# Swaps in a nanobody against a Toprim domain-containing protein

The target is a Toprim domain-containing protein from Aquificaceae.

Target sequence: MTKEPRNLSEWIKELKKASREAVILVEGKNDKKALSKFSIKNVIDLSGKRYADVVDMLEGKWEKVILLFDLDTHGERINQKMKELLSSQGFLVDENFRNFLKKWNIIHIEEINGGKNS

Starting nanobody, numbered sequentially rather than by an antibody scheme: EVQLVESGGGLVQPGGSLRLSCAASGVIRRIDLVGWFRQAPGKGREFVATHLSLRNRGRTNYADSVKGRFTISRDNAGNSVYLQMNSLRAEDTAVYYCLFDGGLGYVGEPDYGYWGQGTQVTVSS

A model of the two together, with the target as the first chain:
């Protein structure tokens, strides 16, 4: 992330820029759909996937990974597990985008799609 | 219910070797990742060596600082993991922890990862 976003619009702009060099991981298809409305396409949803499948999918294709799981208890558990796994496998893990959502009390990634350009 | 017992640590001179062992007691339904991590005084825990089971192959990864000197291995039954440490250096001094992680099932399922209590490795003349 090249600068600190002051609001959600800037956060989206910075995320789109970062996604050109990193793949974004989200929990489900609705999260992926929400990001696609802002033309952020380099997104993999983890619905129905095993943790080891994710490593297999990323191997040889991506070095940097942005974690964007929901900020509830369930999403935090996934975040910690995926961070530990990917770091142990040599990936560069970015949690900064997710951490800014904590500052703004945004809990669910799919909520980001609310009304901005529907 | 599952306990991991590490052994093989100790005091060794630079250039020496140690072999760490980690044995799981109890039933672990599935083990997708086994590994060794270490923590030196005043530092965070860092990975040392891991073996990840992918479909019909394994993926072994080593920290750059130990490549060519350390070798992770696992017994045929999968209940024990080992770390062969050769050409030891003062910088390898740390508490070494083993990990058995059976929680690499579907994303969002409960975590079945288990950590050992740690074994001290001290490399000093």
């Amino acid at each position: 992330m090249t600068k600190e976003p002051r609001n959600l619009s800037e956060w989206i702009k910075e995320l789109k820029k970062a996604s050109r060099e990193a793949v974004i991981l989200v929990e489900g298809k609705n999260d992926k759909k929400a990001l696609s409305k802002f033309s952020i396409k380099n997104v993999i949803d983890l619905s129905g996937k095993r943790y080891a499948d994710v490593v297999d999918m990323l191997e040889g294709k991506w070095e940097k990974v942005i974690l964007l799981f929901d900020l509830d208890t369930h999403g935090e558990r996934i975040n910690q597990k995926m961070k530990e796994l990917l770091s142990s496998q040599g990936f560069l893990v970015d949690e900064n985008f997710r951490n800014f959502l904590k500052k703004w009390n945004i809990i669910h990634i799919e909520e980001i799609n609310g009304g901005k350009n529907s | 219910e599952v306990q991991l017992v590490e052994s093989g640590g100790g005091l060794v001179q630079p250039g020496g070797s140690l072999r760490l062992s980690c044995a799981a007691s109890g039933v672990i339904r599935r083990i997708d990742l086994v590994g060794w991590f270490r923590q030196a005084p005043g530092k965070g825990r860092e990975f040392v060596a891991t073996h990840l089971s992918l479909r019909n192959r394994g993926r072994t990864n080593y920290a750059d600082s130990v490549k060519g000197r350390f070798t992770i291995s696992r017994d045929n039954a999968g209940n024990s993991v080992y770390l062969q440490m050769n050409s030891l250096r003062a910088e390898d001094t740390a508490v070494y922890y083993c990990l058995f992680d059976g929680g690499l099932g579907y994303v969002g399922e409960p975590d079945y990862g288990y950590w050992g209590q740690g074994t001290q490795v001290t490399v000093s003349s």

All structures and binding outcomes here are computed predictions, with no measurements behind them.

## 1. R59→F + Y106→R

Swapping R59→F in CDR2 and Y106→R in CDR3 gives a poorer predicted binder than the starting design, the first baseline. Binder R59 forms a salt bridge with target E59 and hydrogen bonds with target Q89, while binder Y106 rests on target G48 and R50. The variant cannot be placed reliably. Phenylalanine cannot make those polar bonds, and the new arginine may repel target R50, so either swap could be responsible.

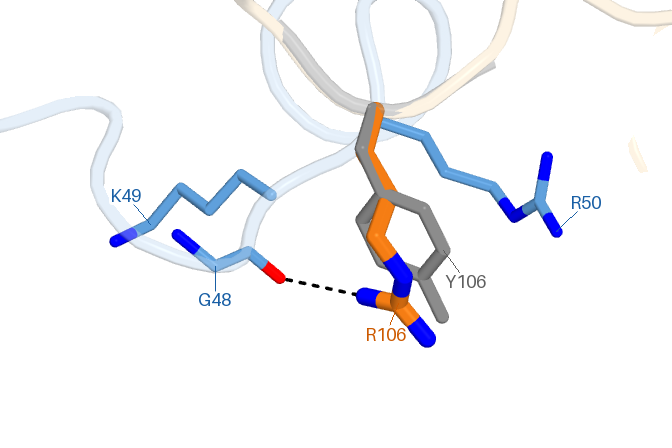
Binder Y106→R near target G48, K49 and R50, with the old side chain gray, the new one orange and target residues blue. In every panel, a dashed line is a polar contact in that particular model; only those that persist from model to model count as bonds in the text.

## 2. G108→A + E109→A

Predicted affinity decreases with G108→A + E109→A in CDR3. Binder G108 grazes target Y51, H74, R77 and I78, and binder E109 just reaches target R77. No dependable pose emerges. The loop may need glycine's flexibility, or it may miss a weak attraction between glutamate and arginine.

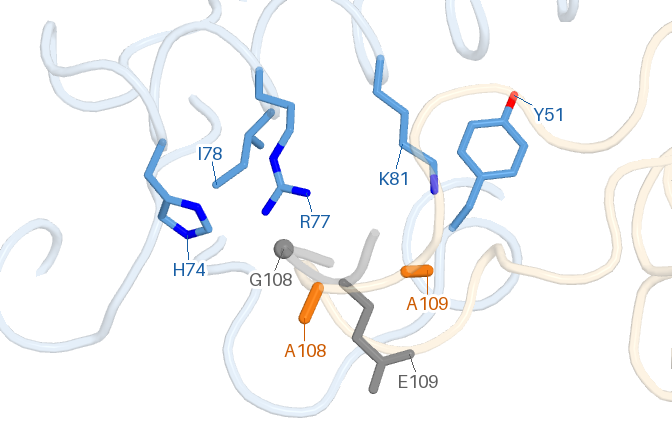
Binder G108→A + E109→A with target Y51, H74, R77, I78 and K81.

## 3. G105→V + G108→L

The CDR3 pair G105→V + G108→L comes out behind in the prediction. In the baseline, binder G105 makes a backbone hydrogen bond with target Y51, and binder G108 lies lightly against target H74 and I78. The variant's position is uncertain. Replacing both glycines could crowd or stiffen the loop, but the step does not separate their effects.

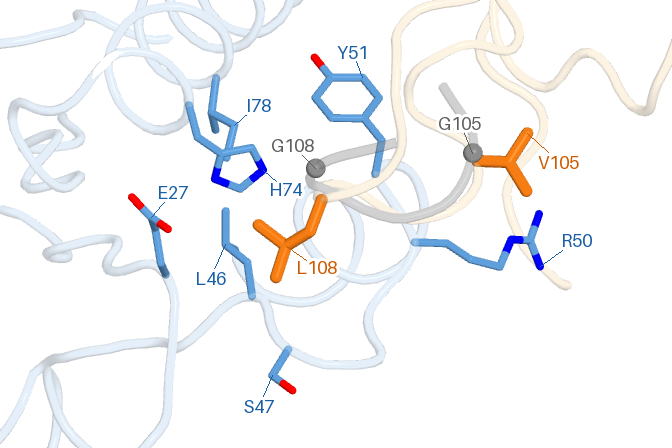
Binder G105→V + G108→L among target L46, R50, Y51, H74 and I78.

## 4. R55→G + P110→D

Computed binding holds about level with R55→G in CDR2 and P110→D in CDR3, and neither is kept. Binder R55 loses a marginal contact with target D56, while position 110 has no lasting partner before or after. Binder T50 trades its hydrogen bond to target Q89 for contact with target S88. Neither replaced side chain appears essential.

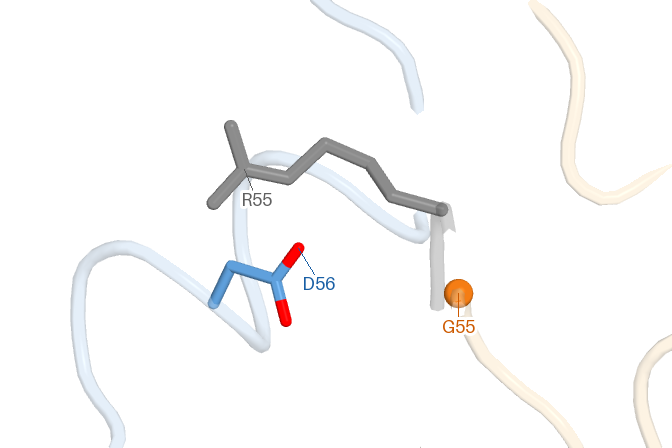
Binder R55→G beside target D56.

## 5. D101→E + V107→W

In CDR3, D101→E + V107→W is expected to hurt badly. Binder D101 forms a salt bridge with target K81. Binder V107 nestles among target L46, Y51 and I78, and its backbone bonds to that of target K49. With no trustworthy pose for the variant, the cause is an inference: tryptophan may be too large for that hydrophobic patch, and the longer glutamate may misplace the charge.

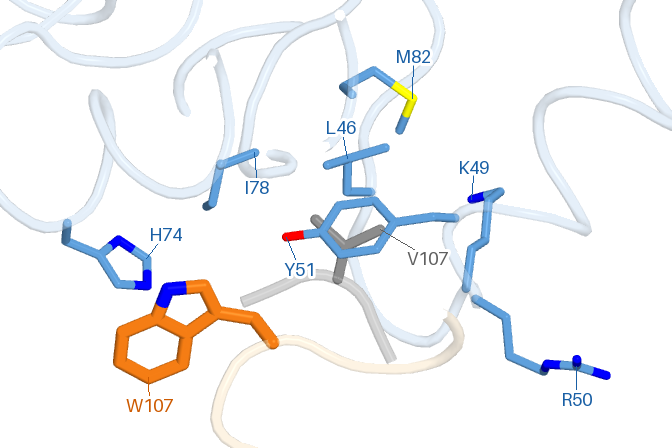
Binder V107→W with target L46, K49, Y51, I78 and M82.

## 6. R30→G + L104→F

With R30→G in CDR1 and L104→F in CDR3, computed binding goes down. Binder R30 sits near the like charge of target R50, which binder L104 only brushes. Removing that repulsion looks favorable on paper, yet the variant finds no convincing placement. The old contacts do not explain the loss.

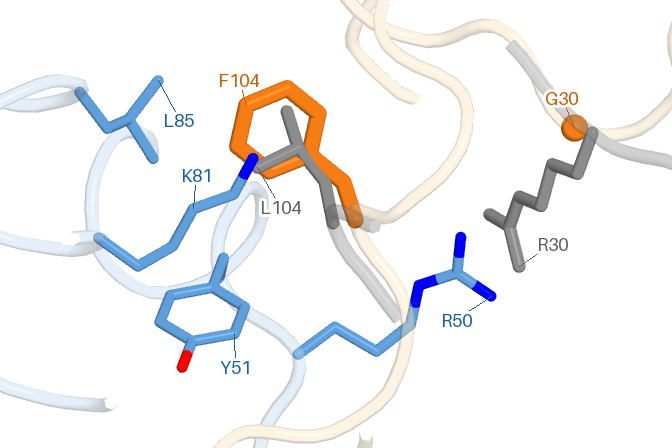
Binder R30→G + L104→F with target R50, Y51, K81 and L85.

## 7. R29→S + N56→G

Predicted affinity is essentially unchanged by R29→S in CDR1 and N56→G in CDR2, so the baseline stays. Neither position holds on to the target before or after. Elsewhere, binder T50 shifts its hydrogen bond from target Q89 to the backbone of target S88, binder R59 loses a bond to target Q89, and binder R55 settles against target D56. These small changes may cancel.

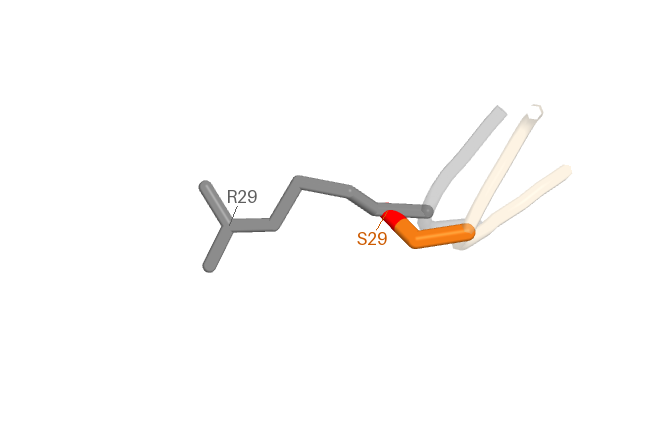
Binder R29→S, with the old binder laid onto the new pose and no target residue close enough to draw.

## 8. L104→I + G108→E

The CDR3 swaps L104→I + G108→E make a poorer predicted binder. Both original residues touch the target only lightly, and the variant has no clear binding mode. Alanine, leucine and glutamate at binder position 108 have now all accompanied losses. That suggests a need for glycine, although each came with a second swap.

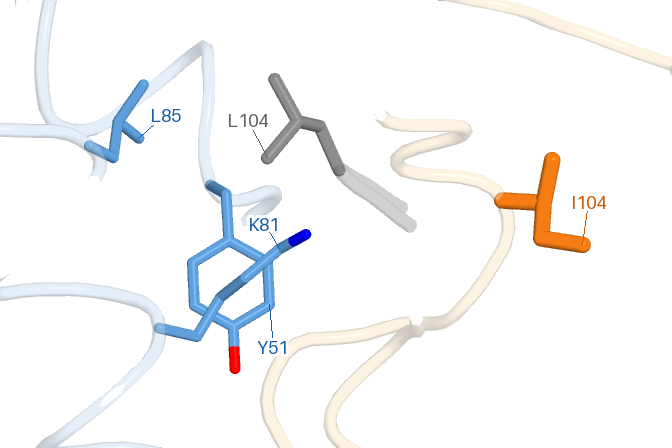
Binder L104→I, laid onto the baseline pose, near target Y51, K81 and L85.

## 9. L33→V + Y106→F

Predicted affinity decreases sharply with L33→V in CDR1 and Y106→F in CDR3. Binder L33 skims target L85 and Q89, and binder Y106 lies against target G48 and R50. Both swaps are conservative, shortening an aliphatic chain and removing a hydroxyl, yet the complex is no longer modelled with confidence. The contacts leave so large a drop unexplained.

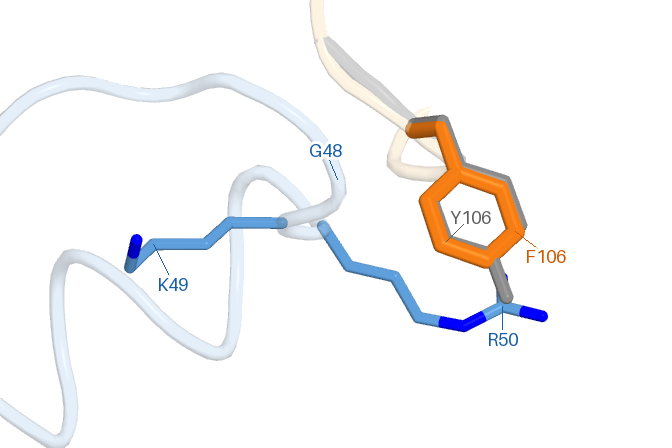
Binder Y106→F beside target G48, K49 and R50.

## 10. D32→E + Y106→L

Combining D32→E in CDR1 with Y106→L in CDR3 comes out about even in the prediction and is not carried forward. The longer binder E32 reaches target R50 for a salt bridge, while binder L106 only grazes the target G48 and R50 surface that tyrosine covered. The backbone of binder L104 also gains a hydrogen bond to target R50. New polar contacts may be offsetting the lost packing.

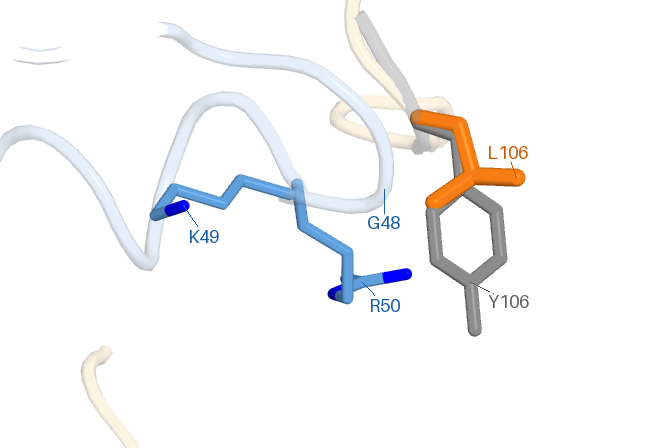
Binder Y106→L with target G48, K49 and R50.

## 11. R30→L + S53→N

Computed binding hardly moves with R30→L in CDR1 and S53→N in CDR2, leaving the starting design as the baseline. The like-charge pairing of binder R30 with target R50 disappears, as does the faint contact of binder S53 with target A52. Neither new residue engages the target. Relieving this repulsion seems to be worth little, at least in this combination.

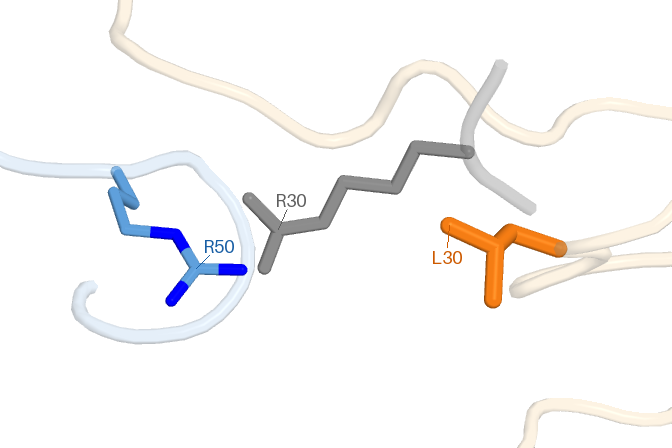
Binder R30→L near target R50.

## 12. L104→Y + V107→P

The CDR3 pair L104→Y + V107→P comes out ahead in the prediction and enters the baseline. Where leucine only brushed target R50, binder Y104 lies against target Y51, K81 and L85, hydrogen-bonds to target E84 and pairs its backbone with target A52. Tyrosine suits this mixed surface, offering a ring for packing and a hydroxyl for the acid.

Binder P107 keeps valine's contacts with target L46, Y51 and I78, but the backbone bond to target K49 is gone; proline has no amide hydrogen to donate. Binder L52 also gains contact with target L85. The tyrosine's contacts plausibly help, though proline may contribute by stiffening the loop.

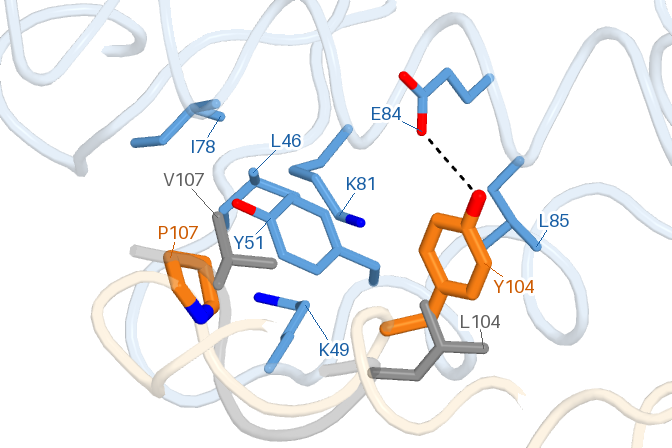
Binder L104→Y + V107→P with target L46, K49, Y51, I78, K81, E84 and L85.

## 13. P110→K + G113→K

Predicted affinity increases with P110→K + G113→K in CDR3, and both swaps are kept. Binder position 110 gives up a slight contact with target R77, while binder K113 now just reaches target E84. Attraction to that acid or a change in loop shape could help. The contacts explain little, however: binder R57 loses its salt bridge to target E59, and binder R55 approaches the like charge of target R50.

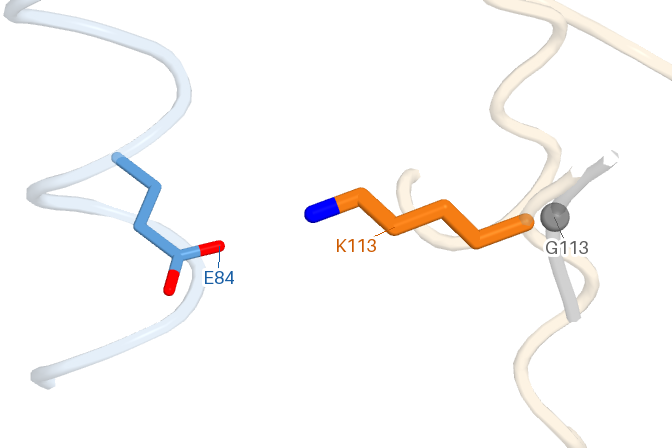
Binder G113→K near target E84.

## 14. L33→T + Y104→R

Swapping L33→T in CDR1 and Y104→R in CDR3 yields a much poorer predicted binder. Binder L33 has only a glancing contact with target Q89, whereas binder Y104 engages target Y51, K81, E84 and L85. The variant cannot be positioned reliably. Arginine removes the ring and would put positive charge beside target K81, a plausible cost.

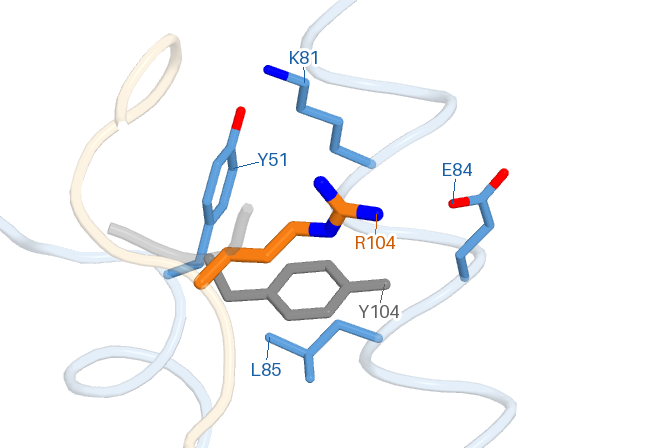
Binder Y104→R with target Y51, K81, E84 and L85.

## 15. R30→W + Y104→R

Computed binding goes down steeply with R30→W in CDR1 and Y104→R in CDR3. Binder R30 scarcely meets target R50 in this baseline, while binder Y104 is well seated against the target's helices. Again no credible pose results. Two large losses sharing Y104→R point toward that swap, though it is not tested alone.

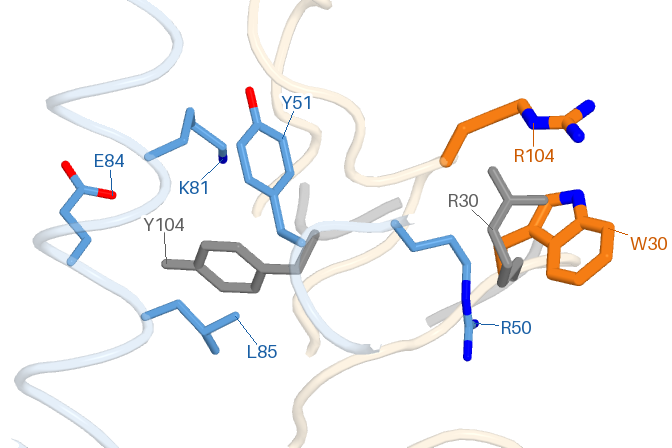
Binder R30→W + Y104→R, laid onto the baseline pose, with target R50, Y51, K81, E84 and L85.

## 16. Y104→F + G105→K

In CDR3, Y104→F + G105→K comes out far behind in the prediction. The pose shifts, and binder F104 meets target L46, Y51 and M82 without tyrosine's bonds to target E84 and A52. Binder K105 loses glycine's backbone bond to target Y51 and finds no stable partner. The missing hydroxyl could matter, as could a lysine near target K49 and R50.

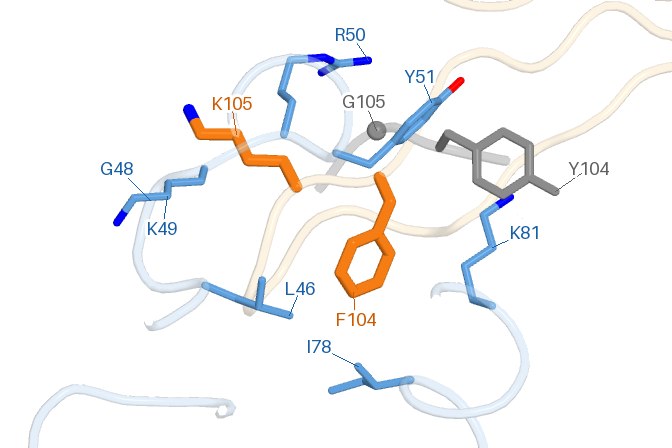
Binder Y104→F + G105→K among target L46, K49, R50, Y51, I78 and K81.

## 17. L54→F + K113→Y

Together, L54→F in CDR2 and K113→Y in CDR3 are expected to hurt greatly. Binder L54 rests on target V55 and D56, while phenylalanine contacts target A52, V55 and L85. Binder Y113 loses lysine's light touch on target E84, and binder R55 loses a salt bridge to target D53, although binder R57 regains one with target E59. The ring's bulk may disturb CDR2, or the missing lysine charge may be the cost.

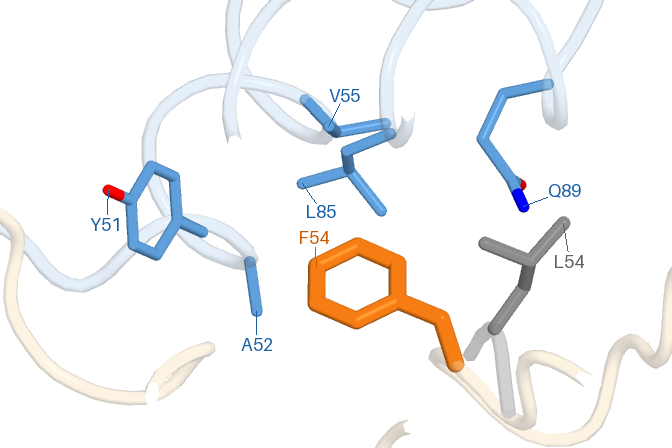
Binder L54→F, with the old binder laid onto the new pose, near target Y51, A52, V55, L85 and Q89.

## 18. L54→G + G105→V

With L54→G in CDR2 and G105→V in CDR3, computed binding goes up, and the variant becomes the baseline. The pose shifts. Binder G54 gives up leucine's contacts with target V55 and D56 and only grazes target A52. Binder V105 fits against target L46, K49, R50 and M82, and its backbone bonds to target K49 and K81 replace glycine's bond to target Y51. Binder L33 now rests on target Y51.

G105→V also appears in the losing step 3, alongside G108→L and on a different baseline, so context matters. A smaller residue at binder position 54 may allow the shift that seats the valine, but neither swap is isolated.

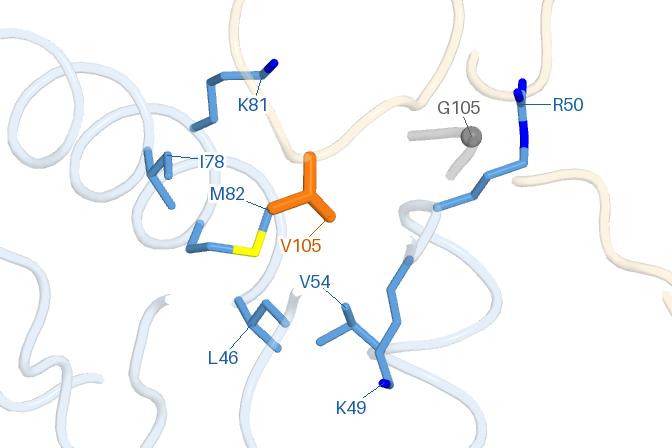
Binder G105→V, with the old binder laid onto the new pose, among target L46, K49, R50, K81 and M82.

## The resulting design and what the target favors

The best design is that of step 18, carrying L54→G + L104→Y + G105→V + V107→P + P110→K + G113→K. It is a far better predicted binder than the start, with an interface modelled at moderate confidence.

Final sequence: EVQLVESGGGLVQPGGSLRLSCAASGVIRRIDLVGWFRQAPGKGREFVATHLSGRNRGRTNYADSVKGRFTISRDNAGNSVYLQMNSLRAEDTAVYYCLFDGGYVYPGEKDYKYWGQGTQVTVSS

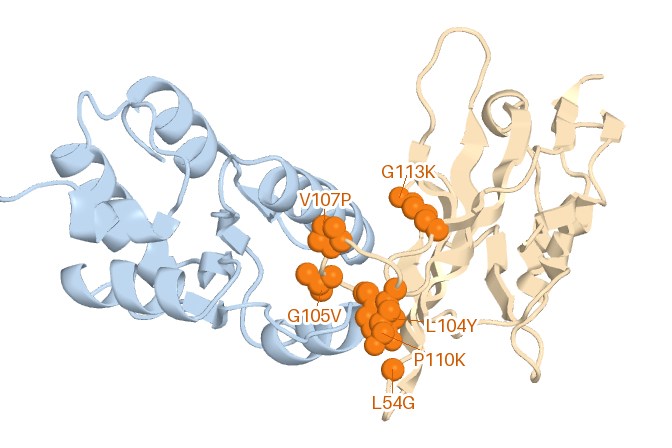
The final complex, with the target pale blue, the binder pale orange and side chains that differ from the start as orange spheres.

The predictions favor a CDR3 that combines compact hydrophobic residues, tyrosines and backbone hydrogen bonds. In the final pose, binder V105 covers target L46 and M82, binder Y106 meets target L46, S47, H74 and I78, and binder P107 sits on target H74, R77 and I78. Tyrosine is the favored residue at binder position 104, though its side chain now engages target R50. Binder D101 and the backbone of binder G103 hydrogen-bond to target Y51, which the aliphatic binder L33 and L52 also contact.

Around this core, the predictions favor complementary charges: binder D32 for target R50, binder D111 for target R77 and K81, binder K113 for target E84, and binder R57 and R59 for the acidic patch at target D56 and E59. The small polar binder T50 and N61 bond to target Q89, and framework F47 lies on target S88.

The predictions disfavor replacing binder G108, placing positive charge at binder 104 or 105, and adding bulky aromatics at binder 54 or 107. Every swap came paired with another, so these preferences remain inferences.